The target is a DUF3077 domain-containing protein from Pseudomonas: MSKSRRDRFAYLLPSDTPPKTAKLLAKVYMDIQLIGLQPTISMAGTQHSMTLGYVTAMHDAGLIDAETWRGLLDDIVAASEARKRADCA

The starting binder is an antibody Fv: VH: QVQLVQSGAEVKKPGASVKVSCKAFGYNFLKYPIHWVRQAPGQGLEWVGWIKMNNGKTNYAQKFQGRVTMTRDTSISTAYMELSRLRSDDTAVYYCARHRRPGSPGVAFAYWGQGTMVTVSS VL: DIQMTQSPSSVSASVGDRVTIACRASQSIEFELNWYQQRPGKAPQLLIYAANILHSGVPSRFSGSGSGTDFTLTINSLQPEDFATYYCQQDYSDSLTFGGGTKLEIK

Folding the sequences together gives this model.
Amino acid sequence: MSKSRRDRFAYLLPSDTPPKTAKLLAKVYMDIQLIGLQPTISMAGTQHSMTLGYVTAMHDAGLIDAETWRGLLDDIVAASEARKRADCA
Amino acid sequence: QVQLVQSGAEVKKPGASVKVSCKAFGYNFLKYPIHWVRQAPGQGLEWVGWIKMNNGKTNYAQKFQGRVTMTRDTSISTAYMELSRLRSDDTAVYYCARHRRPGSPGVAFAYWGQGTMVTVSS
Amino acid sequence: DIQMTQSPSSVSASVGDRVTIACRASQSIEFELNWYQQRPGKAPQLLIYAANILHSGVPSRFSGSGSGTDFTLTINSLQPEDFATYYCQQDYSDSLTFGGGTKLEIK
Repeated sequence: MSKSRRDRFAYLLPSDTPPKTAKLLAKVYMDIQLIGLQPTISMAGTQHSMTLGYVTAMHDAGLIDAETWRGLLDDIVAASEARKRADCA
Repeated sequence: QVQLVQSGAEVKKPGASVKVSCKAFGYNFLKYPIHWVRQAPGQGLEWVGWIKMNNGKTNYAQKFQGRVTMTRDTSISTAYMELSRLRSDDTAVYYCARHRRPGSPGVAFAYWGQGTMVTVSS
Repeated sequence: DIQMTQSPSSVSASVGDRVTIACRASQSIEFELNWYQQRPGKAPQLLIYAANILHSGVPSRFSGSGSGTDFTLTINSLQPEDFATYYCQQDYSDSLTFGGGTKLEIK
């Protein structure tokens, strides 16, 4: 039996997470990965800022709690650092 | 600070059962499944299964289906793994593990218990 | 189940060397690949998730690459504390599997 990436992701969320919030979080993860796929560090910086704004808006709207928001910020920074290291290799 | 603390080493005879505990600290126990992974001496890592804390649902690797039972006691933030009908090739260190924080898809195990040695010998 | 094959099974190298460890999946797992370091007598520790993202606190000499079926862990400028066994693990399917491990020995 195969599961979609969204189905696997769903079990990692609190059981009371609304389906629309779960969808937005799946998009956020893809946007974080996109930071690493940018052709230049400058473009990765732009994707970083856009993703940061997106997750912060989700937090301000009450869609995610502070723990989740801070964790996503850490993930965004980690992806930017990985992208910078790829240019140095 | 996330911490997983496991019960002490066990010595068992073939045919017996063993129940290993994993007490969680420093996070909301109900929000994360606990996974179990074992490692026979000198061997690699083998995933046993997971249990969701909020509802007790389980998913076991096929190899252990019918012999493993995972449970939890949410009042003391503790997960359990019980393995029955033990044989000598069940001798291993048994780890509990938790994945990264919410919002990170996938099952990358960022937190591990210290391991529980289970020895099965005649 | 998705089989994960690591190579080499062991490698011996000197401090300062660049070491590369390979992991191959029996089917495409996209980028759903994690790397762990296990020192003797200790629990595994997460190094890299999602094929190429360093876990918090992991030294920058570690890097991961690959997607699909072929993945690589690289250690640039090997240090004495890097003596350990390294495992890859896929989280693409519901049935998680690990590679057989690569033991890194420091001369």

The site is mostly helical. It offers a basic patch at Arg5 and Arg8, a stretch from Tyr11 that runs into a loop at Pro14 and Ser15, and a surface where Tyr29, Ile32, Ala78 and Ala79 lie near the acidic Asp75. At the outset, the heavy chain (HC) meets the loop and pairs Asp75 with its CDR-H3 arginines, while the light chain (LC) engages the basic patch and the helix around Ala78. Binder residues are marked HC or LC, target residues are unmarked, and numbering is sequential along each chain. All structures and changes in binding are computed, not measured.

In round 1, LC I53M/D94K is predicted to be highly advantageous. In CDR-L2, LC Ile53 touches only Ala78, whereas the longer, flexible methionine also reaches Ile32 and Ala79. In CDR-L3, LC Asp94 gives up a salt bridge to Lys3, and the new lysine lies against Tyr11. Broader nonpolar contact plausibly outweighs the loss of some HC contacts with Tyr11 and Leu12, though the credit cannot be divided. Both substitutions carry forward as the current lead.

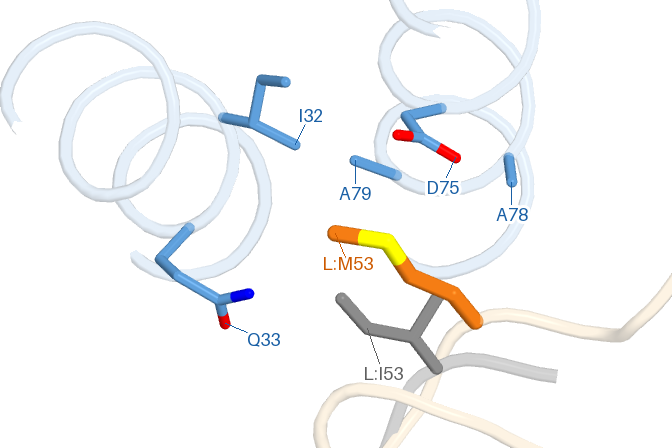
LC I53M beside Ile32, Ala78 and Ala79, with the old side chain gray, the new one orange and target residues blue. These views use one predicted model apiece and draw its polar contacts as dashes; only those that persist from model to model count as bonds in the text.

Round 2, LC E30D/M53F, ranks worse than the current lead. The shorter acid keeps the salt bridge to Arg5, and phenylalanine covers the same residues as methionine. LC Phe31 does slip away from Gln33, but the contacts offer no clear explanation for the decline.

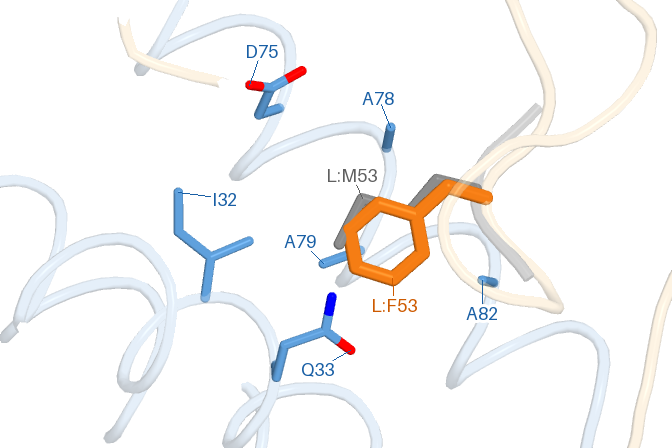
LC M53F with Ile32, Gln33, Ala78 and Ala79.

With LC E30M/Y49D in round 3, the modelled interaction gets much weaker. Methionine cannot maintain the salt bridge from LC Glu30 to Arg5. The framework residue LC Tyr49 rests on Asp75 and hydrogen-bonds to it, while its replacement finds no stable partner and puts negative charge near an acidic surface. Either loss could account for the result.

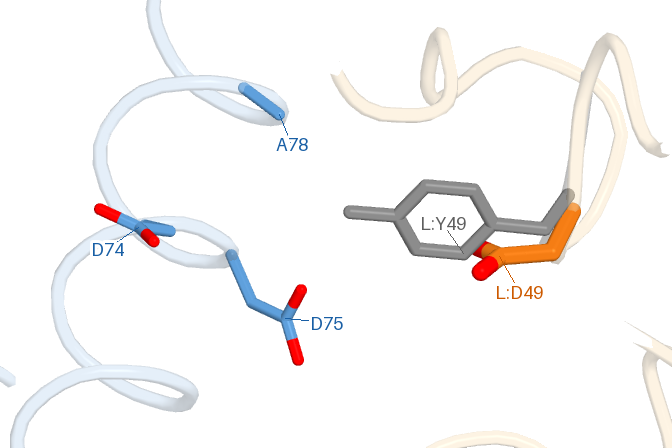
LC Y49D near Asp74, Asp75 and Ala78.

Round 4 combines HC P105F/LC M53F, which is predicted to be tolerated, without gain. In CDR-H3, HC Pro105 touches Tyr29, and the larger phenylalanine extends to Ile32 and Asp75. Meanwhile HC Arg101 loses its salt bridge to Asp75 and its hydrogen bond to the Gly71 backbone. New packing may simply offset lost polar bonds, and the current lead stands.

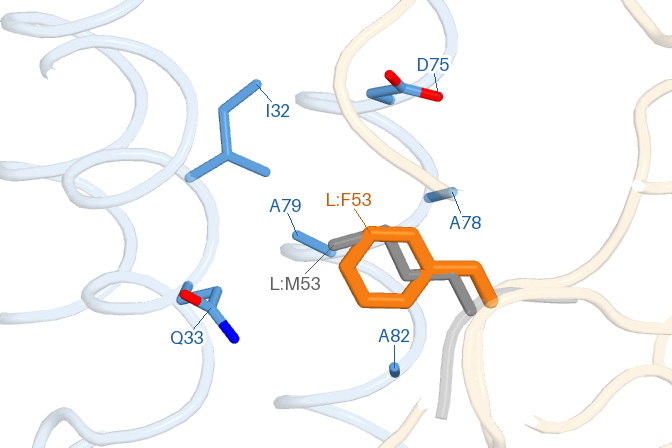
LC M53F among Ile32, Asp75, Ala78 and Ala79.

In round 5, HC V107A/LC E30D ranks about the same. Trimming HC Val107 to alanine loosens its contact with Leu12, but HC His99 now meets that leucine and HC His35 meets Tyr11, which may compensate. LC Asp30 again preserves the ion pair with Arg5. Neither substitution is kept.

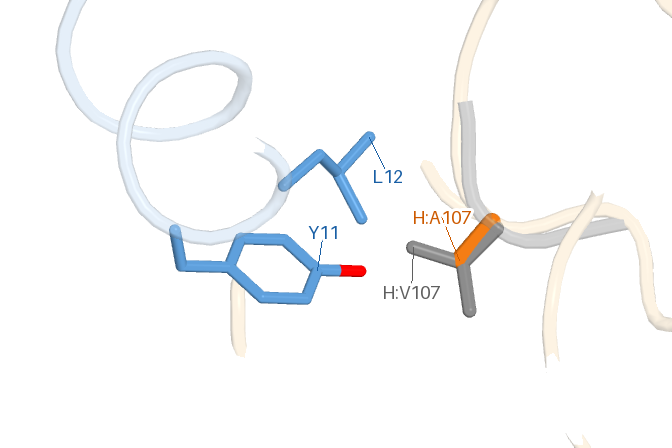
HC V107A beside Tyr11 and Leu12.

HC P102R/LC A50H, in round 6, leaves the modelled interaction essentially unchanged. The original residues only graze the target. HC Arg102 reaches Pro14 and hydrogen-bonds to Thr17, and LC His50 bonds to Arg5, while LC Glu32 leaves Tyr29. Exposed hydrogen bonds often just replace bonds to water, which may be why the current lead is not overtaken.

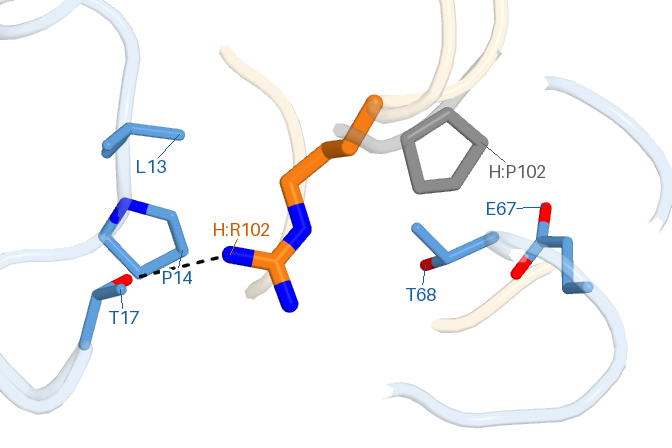
HC P102R with Pro14, Thr17 and Thr68.

Round 7 brings LC L54Q/K94H, predicted to be tolerated but no better. Glutamine, like LC Leu54, merely brushes Ala78 and Arg85, and histidine takes over the lysine's contact with Tyr11. The pair is not retained, but it suggests that a full positive charge is unnecessary at LC position 94.

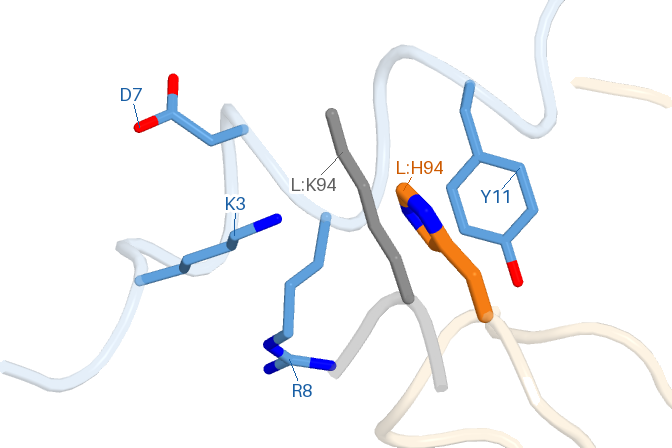
LC K94H near Lys3, Arg8 and Tyr11.

In round 8, LC L54Y/Y92E is predicted to be damaging. LC Tyr54 spreads over Glu81, Ala82 and Arg85. LC Glu92 keeps the backbone hydrogen bond to Arg8, adding a salt bridge there and a bond to Ser4. Against this, the aromatic contact with Arg8 disappears, as do those of LC Glu32 with Tyr29 and LC Lys94 with Tyr11. The cost of desolvating a carboxylate may contribute, but the contacts alone do not explain the outcome.

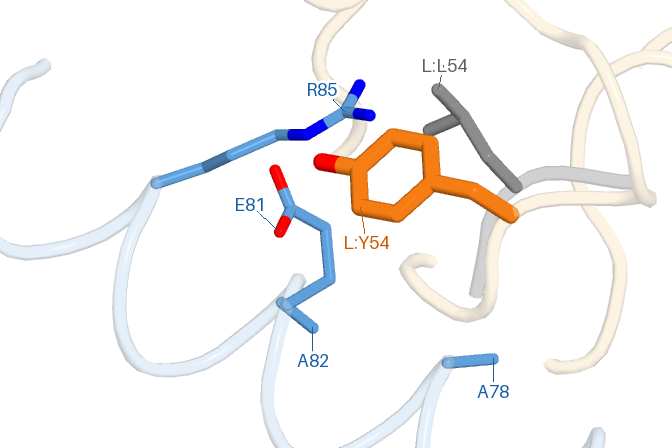
LC L54Y alongside Glu81, Ala82 and Arg85.

Round 9, HC R100Y/LC Y92W, ranks level with the current lead and is set aside. The salt bridge from HC Arg100 to Asp75 gives way to a glancing contact, and tryptophan still lies on Arg8 but lacks the backbone hydrogen bond. That salt bridge seems dispensable here, perhaps because HC Arg101 and LC Tyr49 still engage Asp75.

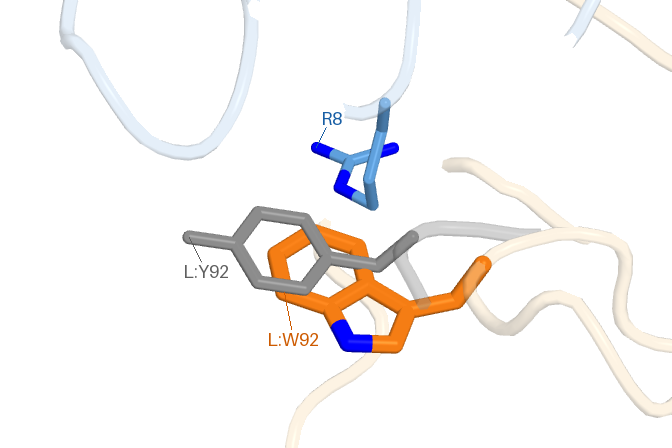
LC Y92W beside Arg8.

For LC N52R/M53Y in round 10, the predicted effect is neutral. Arginine touches Ala82 just as LC Asn52 does. Tyrosine keeps the methionine's partners, adds Ala82 and bonds to the Ile32 backbone, but LC Phe31 and LC Glu32 lose their packing against Gln33 and Tyr29. A ring apparently fits here at some cost to CDR-L1, and the current lead keeps its methionine.

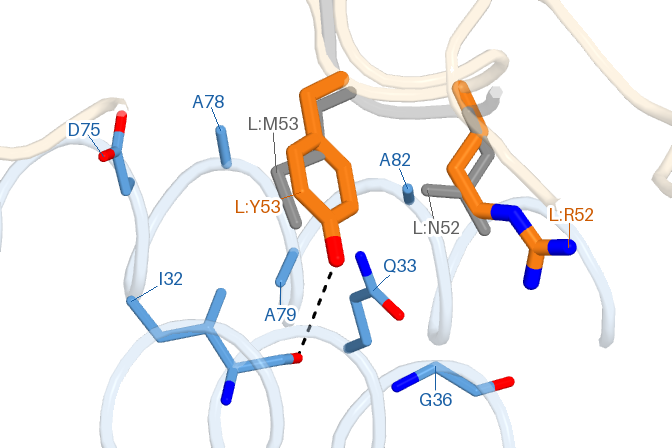
LC N52R/M53Y with Ile32, Ala78, Ala79 and Ala82.

Under HC P105I/LC M53I in round 11, the modelled interaction gets weaker. HC Ile105 adds Ile32 and Gln33 to the proline's contact with Tyr29. The restored LC Ile53 falls short of Ile32, however, and LC Phe31, LC Glu32 and LC Tyr49 all lose packing. Reaching Ile32 from CDR-H3 does not appear to make up for these losses.

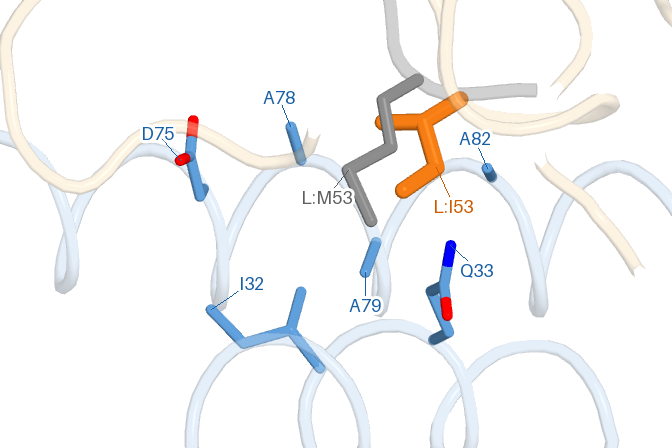
LC M53I near Ile32, Gln33, Ala78 and Ala79.

Round 12 introduces HC P33H/N54D and ranks better. In CDR-H1, HC Pro33 has no lasting contact in the current lead, whereas histidine rests on Tyr11 and hydrogen-bonds to its backbone. In CDR-H2, HC Asn54 already bonds to Ser15, but aspartate engages both its side chain and its backbone, as suits a carboxylate facing hydroxyl and amide donors.

Neighbouring residues join in: HC Lys52 bonds to the backbone of Tyr11 and Leu13, and HC Asn55 to Ser15. The gain probably belongs to this whole network, since neither substitution is tested alone. Both enter the current lead.

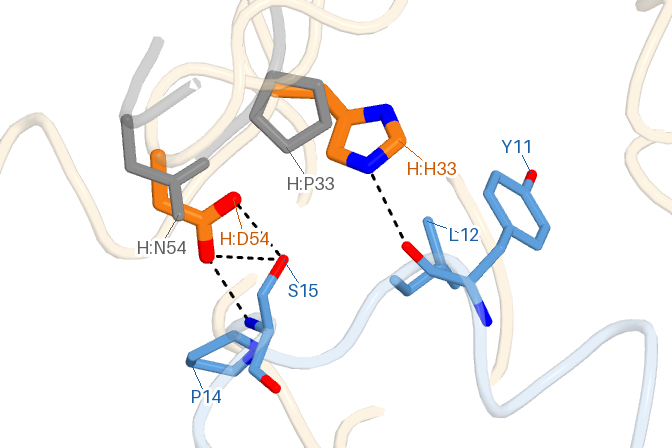
HC P33H/N54D along Tyr11, Leu12, Pro14 and Ser15.

In round 13, HC D54K/LC E32D is predicted to be severely damaging. Lysine forms a salt bridge with Asp16 but abandons Ser15, and HC Asn55 lets go of that serine too. LC Asp32 keeps the glutamate's bonds to Arg5 and Tyr29, losing only the packing against the ring. The broken Ser15 network is the likelier cause, although the shorter acid may share the blame.

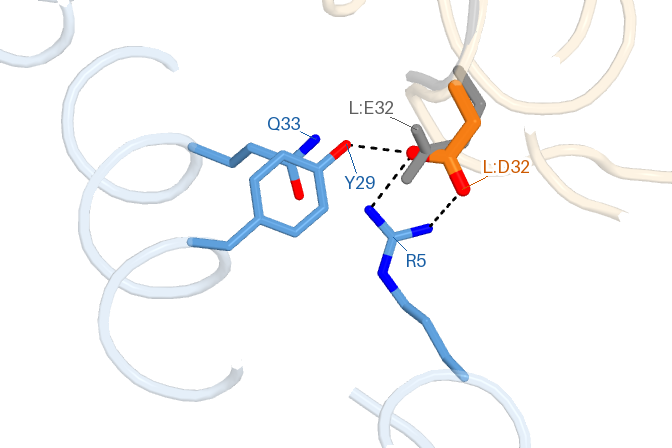
LC E32D with Arg5, Tyr29 and Gln33.

HC R100Y/LC Y49F ranks worse in round 14. Both substitutions strip polar partners from Asp75: the arginine's salt bridge goes, and phenylalanine keeps the ring contact without the hydroxyl's hydrogen bond. Because HC R100Y is tolerated in round 9, the missing hydroxyl, alone or with the lost charge, is the probable liability.

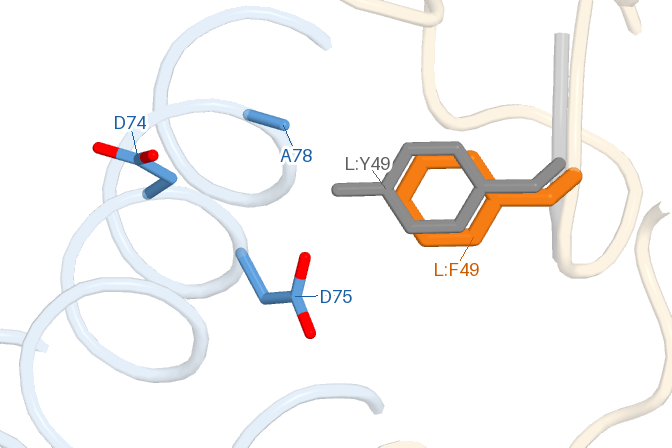
LC Y49F near Asp74, Asp75 and Ala78.

Round 15 pairs HC D54Y/LC M53I, and the modelled interaction becomes far weaker. Tyrosine still touches Ser15 but forms no hydrogen bond to it, and the bonds from HC Lys52 to Tyr11 and HC Asn55 to Ser15 vanish. LC Ile53 again misses Ile32. As in round 13, a large decline accompanies the removal of HC Asp54, suggesting that it organizes its neighbours.

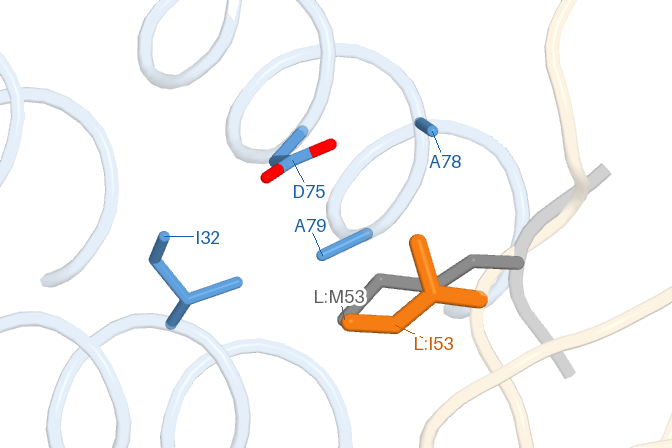
LC M53I beside Ile32, Asp75, Ala78 and Ala79.

In round 16, HC Y32H/LC M53I is predicted to be damaging. HC Tyr32 only skims Glu67, so little contact is forfeited when histidine fails to engage. LC Ile53 loses Ile32, and the adjacent LC Asn52 loses both its contact with Ala82 and its backbone hydrogen bond to Arg85. This points to CDR-L2 as the more likely source.

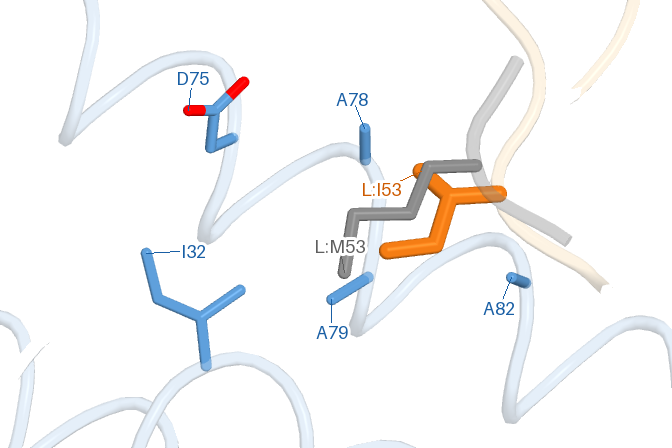
LC M53I with Ile32, Ala78, Ala79 and Ala82.

The best design is the lead from round 12, which carries HC P33H/N54D and LC I53M/D94K. It ranks far better than the starting antibody, and its interface is predicted with confidence: VH: QVQLVQSGAEVKKPGASVKVSCKAFGYNFLKYHIHWVRQAPGQGLEWVGWIKMDNGKTNYAQKFQGRVTMTRDTSISTAYMELSRLRSDDTAVYYCARHRRPGSPGVAFAYWGQGTMVTVSS VL: DIQMTQSPSSVSASVGDRVTIACRASQSIEFELNWYQQRPGKAPQLLIYAANMLHSGVPSRFSGSGSGTDFTLTINSLQPEDFATYYCQQDYSKSLTFGGGTKLEIK

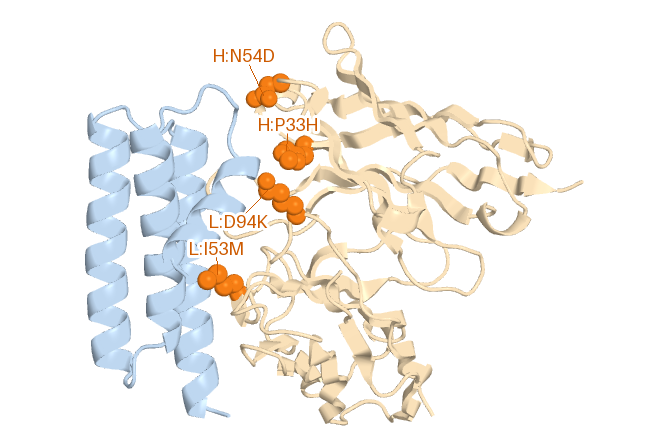
The final complex, with the target pale blue, the binder pale orange and the side chains that differ from the start as orange spheres.

Along Tyr11 to Ser15, the predictions favor side chains that hydrogen-bond to the target's backbone and to the serine: HC His33, HC Lys52 and HC Asp54, supported by HC Asn55. At LC position 53 they favor a nonpolar side chain long enough to span Ile32, Ala78 and Ala79. Methionine serves well, while aromatic rings reach as far but appear only in designs that tie or fall behind. Asp75 is best met by the hydroxyl of LC Tyr49 and by arginine in CDR-H3. The basic patch suits acids at LC positions 30 and 32 and an aromatic ring at LC position 92, with lysine or histidine at LC position 94 covering nearby Tyr11.

Although the evidence comes from paired substitutions, the predictions argue against a bulky or basic residue at HC position 54, a return to isoleucine at LC position 53, and loss of the tyrosine at LC position 49. Nor do they reward extra contacts at the rim when these come at the expense of established ones.